The target is shikimate kinase from Eubacteriales, with this sequence: MKKKFGNIVLCGFMGSGKTTVGRLLAQAAGRKFVDMDSYIEDKEKMSVSEIFGRRGEGYFRKAETKAAGELSLQSGLVIAAGGGTVLNRVNADILKANGITVMLDASLDAVKCRLKGDSSRPLLREGGEKAVENLYAERRGAYAAAAELKVNADGAPETVARCVLKELRCGGA

The starting design is a 70-residue minibinder: MKNKKRKKALKDLFTFADNYAEEYKKNGKKPSKKDMEDIKKKLEEKMKKKGIYDEKTVKILFLYLIALLE

Modelled complex:
């Protein structure tokens, strides 16, 4: 009998497709989908941008830790973690306590292409492509360290979701 | 009905952890190793009293508390 995972957690850089792939993965796996940023926004009754502006980054990082705890006490989820969530090692450990973390590893070129079409991202306000490149290089190691599995995320979301399922069935990590 | 009771109990335990961490941060102090062991035991006791104890839940709530105390 196959070992059940509590939750499936997706991590990765912005533009890696966590939400879109996560939704498709949840549907294919018969699980509920949760976007962590949306979960926090619903609880706080304001957007992530408003939380940063009105309460500050520290407050948001505490909200992420609380969301990680609350969601990890449930099972049968696919959780799209925020881009900063697993950069905190304790958050990664909380999520791992009842789940398996999969990195959606999109190439820098794919990320840059996807972000050019989305002007709502805070990173675009901080200096364009160079800021994206620097942050991508800075964070990639942390996503890899937080994950038990890594899946190439350059393809179409449906293909990426199938690859994640395949890796999970093969006993991945 | 059981899920509603569990949700309430967990909400109370998160609030307990929040309040505990806030007292230490307000005073600029960190709990000692013994303090941390005592609070873990207290979390276990509270969970048993509420009928929701399991080791995974204790681990998650304890890690949550550790993250707050950073």
């Amino acid at each position: 009998m196959k070992k059940k995972f509590g939750n499936i957690v997706l991590c990765g850089f912005m533009g890696s497709g966590k939400t879109t792939v996560g939704r498709l993965l949840a549907q294919a796996a018969g699980r509920k989908f949760v976007d962590m940023d949306s979960y926090i926004e619903d609880k706080e009754k304001m957007s992530v941008s408003e939380i940063f502006g009105r309460r500050g980054e520290g407050y948001f990082r505490k909200a992420e830790t609380k969301a990680a705890g609350e969601l990890s006490l449930q099972s049968g989820l696919v959780i799209a973690a925020g881009g900063g969530t697993v950069l905190n090692r304790v958050n990664a450990d909380i999520l791992k306590a009842n789940g398996i973390t999969v990195m959606l590893d999109a190439s820098l070129d794919a990320v840059k292409c996807r972000l050019k079409g989305d002007s709502s991202r805070p990173l675009l306000r901080e200096g364009g492509e160079k800021a994206v490149e620097n942050l991508y290089a800075e964070r990639r190691g942390a996503y890899a360290a937080a994950a038990e599995l890594k899946v190439n995320a350059d393809g179409a979301p449906e293909t990426v979701a199938r690859c994640v399922l395949k890796e999970l069935r093969c006993g991945g990590a | 009905m059981k899920n509603k009771k569990r949700k309430k109990a967990l909400k109370d335990l998160f609030t307990f952890a929040d309040n505990y961490a806030e007292e230490y941060k307000k005073n600029g102090k960190k709990p000692s190793k013994k303090d941390m062991e005592d609070i873990k035991k207290k979390l276990e006791e509270k969970m048993k009293k509420k009928g929701i104890y399991d080791e995974k839940t204790v681990k998650i709530l304890f890690l949550y508390l550790i993250a707050l105390l950073e």

The site is a mostly helical surface of the target. One stretch contributes Lys62, Thr65, Lys66, Gly69, Glu70, Ser72 and Leu73, and another contributes Val90, Asp93, Ile94 and Ala97, with Asn98 in a loop. The binder meets it with its first and third helices. All structures and outcomes here are predictions, with no measured affinity behind them.

Each trial makes substitutions in the parent sequence, meaning the best design so far, and is compared with it.

Q: What does K56T do in the binder's third helix?

A: The modelled interface improves. Lys56 packs against target Asn98 and hydrogen-bonds to it, while Thr56 keeps only the packing. That bond is evidently dispensable, and a shorter, less flexible side chain may fit beside this loop at lower cost. K56T enters the parent sequence.

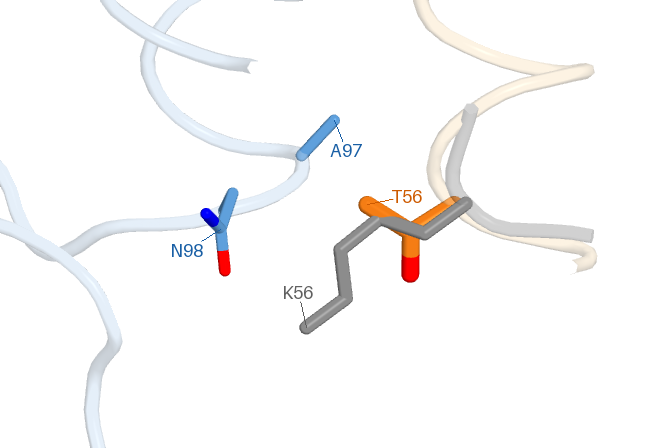
K56T beside target Ala97 and Asn98, with the old side chain gray, the new one orange and target residues blue. Only one of the repeated predictions is pictured each time, with dashes for its possible hydrogen bonds; some don't hold up in repeat predictions, and the text doesn't count them.

Q: How does L63K, further along that helix, compare?

A: It is far inferior by the score. Binder Leu63 rests on target Val90, Asp93 and Ile94. Lysine still reaches Asp93 and Ile94, but loses Val90 and forms no salt bridge with the aspartate. A charged, flexible side chain probably covers this largely nonpolar patch poorly. Leu63 stays.

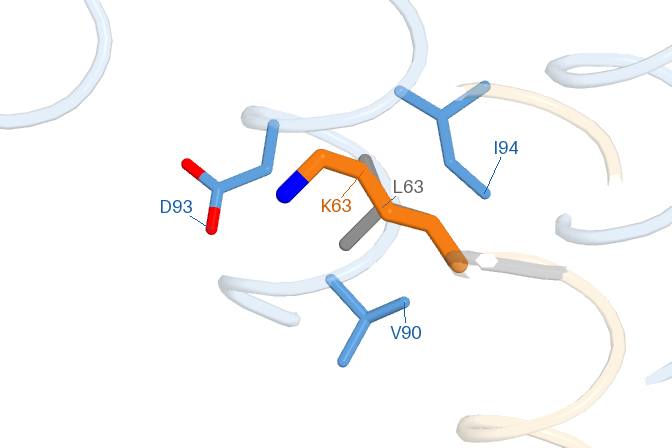
L63K with target Val90, Asp93 and Ile94.

Q: And L63F at the same position?

A: The calculation strongly disfavors it. Phenylalanine also keeps target Asp93 and Ile94 and loses Val90, while binder Ala67 gains contact with target Thr65. Since both a charged chain and an aromatic ring fare badly, the patch seems to need leucine's shape as well as its nonpolar character. The parent sequence is unchanged.

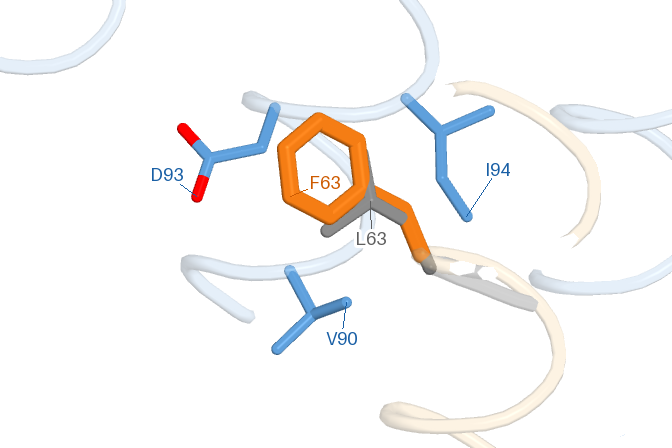
L63F with target Val90, Asp93 and Ile94.

Q: What follows from N3E, L10H, L61M and A67S together?

A: This combination is superior by the score. In the binder's first helix, position 3 has no steady target contact either way, and His10 packs on target Leu73 as leucine did. In the third helix, Met61 newly grazes Leu73, and Ser67 trades alanine's packing on target Val90 for light contact with Thr65 and Val90.

Binder Phe14 picks up packing on target Lys66, a contact also seen in the starting design. Binder Leu63 loses Val90, so that loss alone is unlikely to explain the earlier results at position 63. No single substitution can be credited, and all four join the parent sequence.

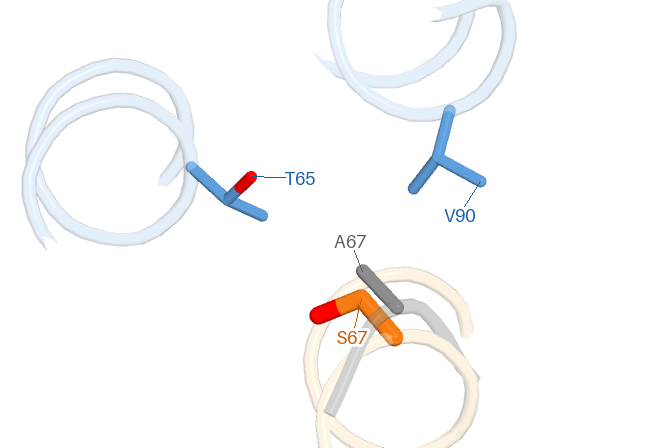
A67S with target Thr65 and Val90.

Q: How do F14Y, T57V, I60T and S67Q fare?

A: The modelled interface deteriorates sharply, and the binder cannot be placed with confidence. In the parent sequence, Phe14 lies across target Lys66, Gly69, Glu70 and Leu73, while Ile60 covers Gly69, Ser72, Leu73 and Ala97. Binder Thr57 also meets Leu73, and Ser67 sits at the edge. Adding hydroxyl groups at both broad nonpolar contacts may be costly, though the effects cannot be separated. None is kept.

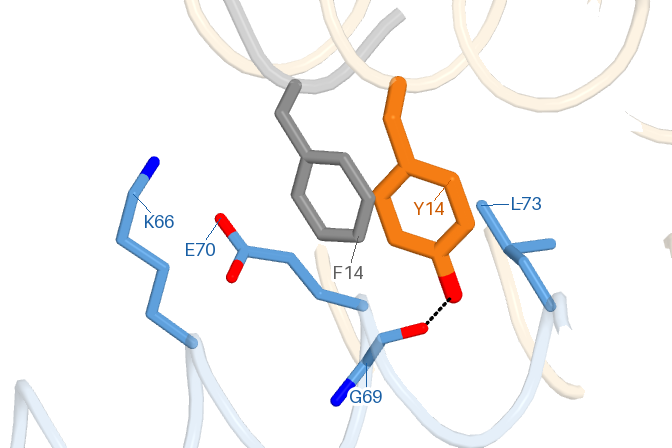
F14Y with target Lys66, Gly69, Glu70 and Leu73.

Q: What about K41Q, in the binder's second helix?

A: The result is essentially unchanged. Neither lysine nor glutamine makes steady contact with the target, so removing this charge appears to matter little. The parent sequence retains Lys41.

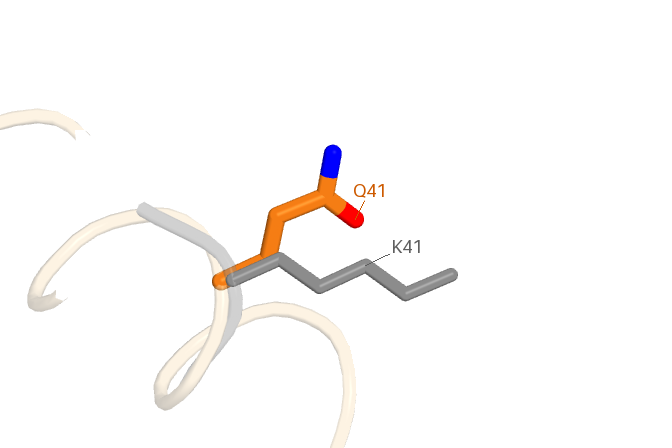
K41Q, with no target residue close enough to be drawn.

Q: What is the effect of F14I, T56N, K59D and Y64F?

A: They are heavily disfavored by the calculation, which finds no reliable binding arrangement. The set removes the ring at binder position 14, alters the residue against target Asn98, reverses the charge beside target Ala97, and takes the hydroxyl from the ring on target Thr65 and Lys66. Any of these could contribute, and the set is dropped.

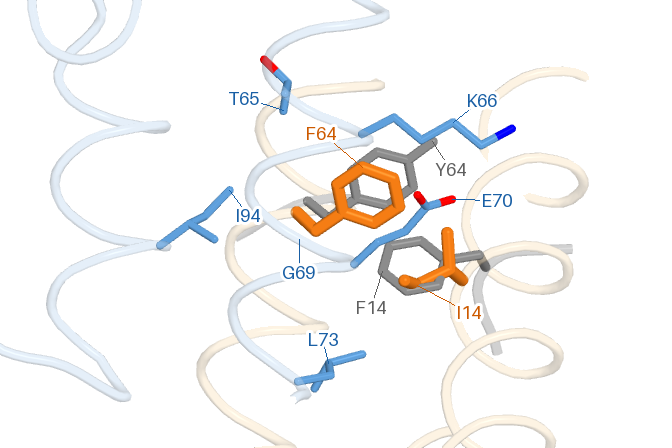
F14I and Y64F with target Thr65, Lys66, Gly69, Glu70, Leu73 and Ile94.

Q: Where do K25S, K59S, I60L and L63E lead?

A: The variant is far inferior by the score, and its placement is uncertain. K25S removes a positive charge near target Lys62, which in principle eases repulsion. However, K59S shortens the side chain on target Ala97, I60L changes the branching of a central contact, and L63E brings a negative charge toward target Asp93 and nonpolar Ile94. That last change is a plausible liability, though it is not tested alone. The parent sequence stands.

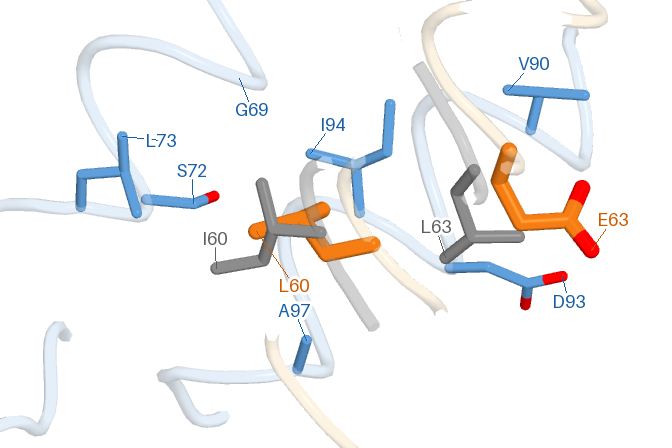
I60L and L63E with target Gly69, Ser72, Leu73, Val90, Asp93, Ile94 and Ala97.

Q: What happens with K25S, K59R, I60V and L63F?

A: The modelled interface deteriorates greatly. Binder Ser25 no longer places a like charge near target Lys62, Arg59 keeps the packing on target Ala97, and Ser67 settles against target Val90. The smaller Val60 holds target Gly69, Ser72 and Leu73 but falls short of Ala97. Phe63 contacts target Asp93 and Ile94, as leucine does. L63F is already costly on its own and could account for much of the decline. Nothing is carried forward.

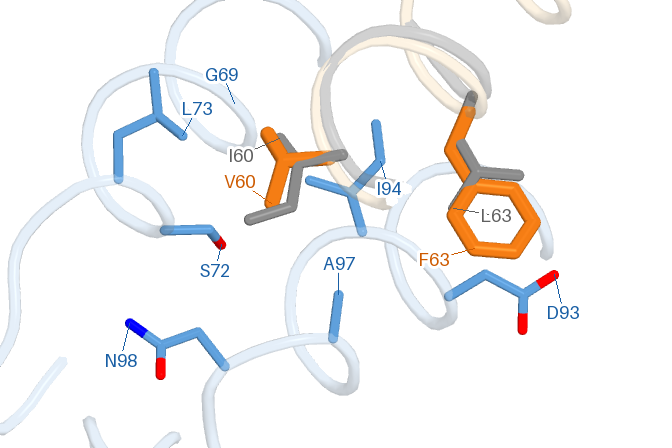
I60V and L63F with target Gly69, Ser72, Leu73, Asp93, Ile94, Ala97 and Asn98.

Q: How does Y64L, in the third helix, turn out?

A: The calculation disfavors it by a wide margin. Binder Tyr64 packs on target Thr65 and Lys66, whereas leucine reaches only Thr65. Binder Phe14 loses Lys66 too. This suggests that the two rings work together against the lysine's hydrocarbon stem. Tyr64 stays.

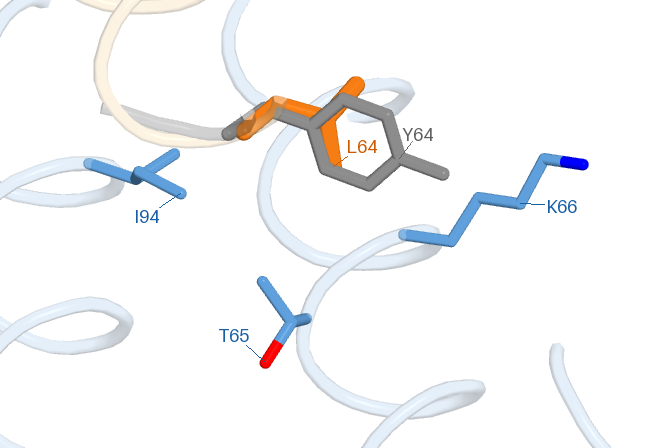
Y64L with target Thr65, Lys66 and Ile94.

Q: What do H10Y, F14Q, K25W and Y64Q produce?

A: The design is much inferior by the score, with no dependable position on the target. Larger aromatic residues arrive beside target Leu73 and Lys62, while both binder rings on target Lys66 become polar glutamines. Losing those rings is a likely cause, consistent with Y64L, but the other substitutions may contribute. The parent sequence is retained.

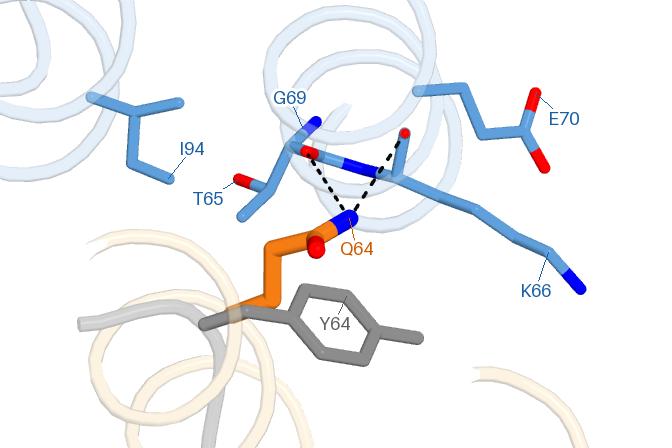
Y64Q with target Thr65, Lys66, Gly69, Glu70 and Ile94.

Q: What does I60D do by itself?

A: The modelled interface deteriorates severely, leaving no trustworthy pose. Binder Ile60 normally bridges both stretches of the site, from target Gly69, Ser72 and Leu73 to Ala97. Aspartate would offer less nonpolar surface and bury a charge with no positive partner among those residues, which probably explains the result. Ile60 stays.

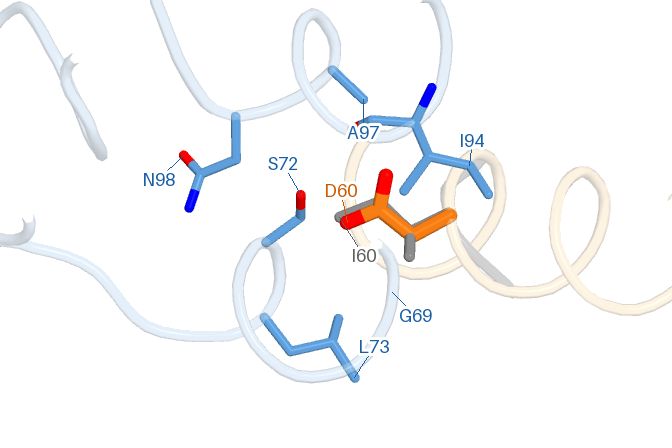
I60D, laid onto the parent sequence's pose, with target Gly69, Ser72, Leu73, Ile94, Ala97 and Asn98.

Q: How do F14Y, T57R, K59L and E70D compare?

A: Together they are strongly disfavored. Binder Tyr14 keeps phenylalanine's packing and adds hydrogen bonds to the backbone of target Gly69 and Glu70. Binder Arg57 still meets target Leu73, and Leu59 still meets target Ala97. The binder's own position 70 has no steady contact before or after. The contacts do not explain the decline, but they show that extra hydrogen bonds need not improve a design. The set is discarded.

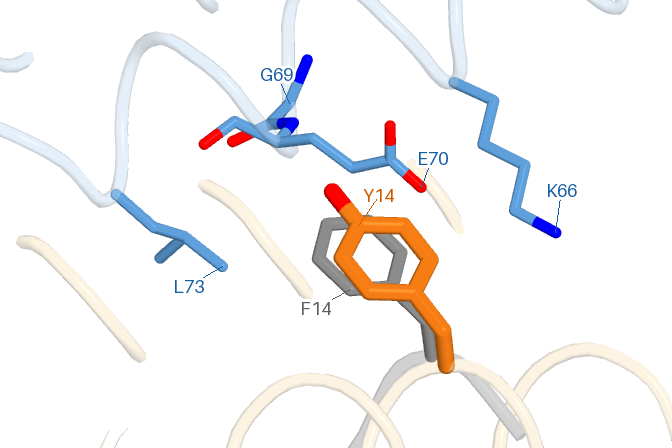
F14Y with target Lys66, Gly69, Glu70 and Leu73.

Q: What comes of H10Y, F14Y, T56Y and L63M?

A: The variant falls far below the parent sequence, and the calculation cannot dock it convincingly. Tyrosines enlarge the binder residues on target Leu73, Gly69 and Asn98, while flexible methionine replaces leucine on target Asp93 and Ile94. Crowding is possible. Every set containing F14Y fares badly, although none isolates it. These substitutions are not kept.

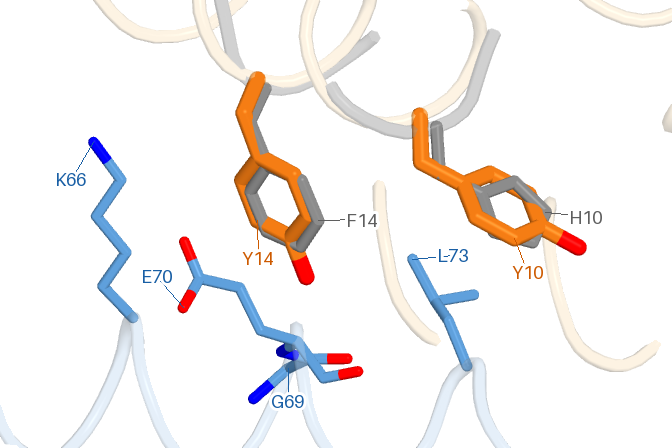
F14Y and H10Y with target Lys66, Gly69, Glu70 and Leu73.

Q: What does E70D alone do at the end of the binder?

A: The calculation rates it about level with the parent sequence. Both acidic residues lack steady target contact in this loop position. The earlier decline with F14Y, T57R, K59L and E70D therefore probably comes from among the other three. Binder Glu70 stays.

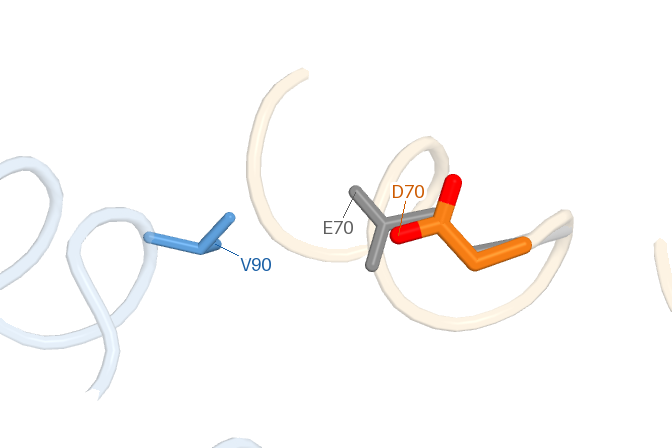
Binder E70D with target Val90.

The best design overall comes from the fourth trial and carries N3E, L10H, K56T, L61M and A67S. It is far superior to the starting design by the score, and its predicted interface is confident.

Its sequence is: MKEKKRKKAHKDLFTFADNYAEEYKKNGKKPSKKDMEDIKKKLEEKMKKKGIYDETTVKIMFLYLISLLE

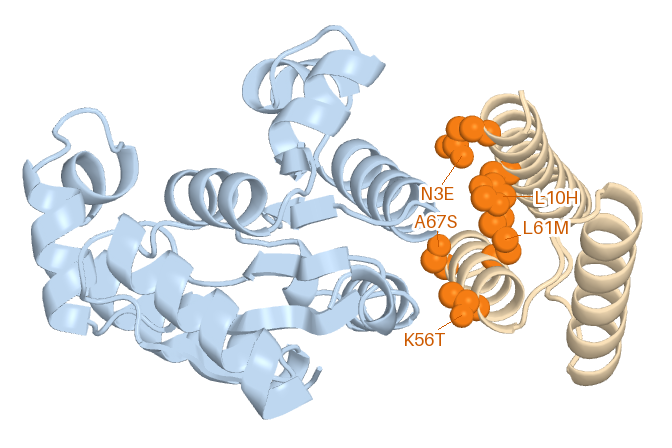
The final complex, with the target pale blue, the binder pale orange and side chains that differ from the start as orange spheres.

The predictions favor a closely fitted, largely nonpolar center on the binder: Ile60 between target Leu73 and Ala97, leucine at 63 against target Asp93 and Ile94, and aromatic Tyr64 on target Thr65 and Lys66. Phe14 completes this surface across target Lys66, Gly69, Glu70 and Leu73, though it is only ever changed alongside other positions.

Around that center, the predictions prefer threonine to lysine at binder position 56, against target Asn98. The best design also has His10 and Thr57 on target Leu73, Lys59 on target Ala97, and a salt bridge from Asp18 to target Lys66 whose importance is untested. Binder Lys25 remains near target Lys62, and no trial isolates the value of removing that like charge.

The changes to avoid, by these predictions, are charge at binder positions 60 or 63, a bulky ring at 63, and loss of the ring at 64. Conservative changes away from the interface, at binder positions 41 and 70, are expected to make little difference.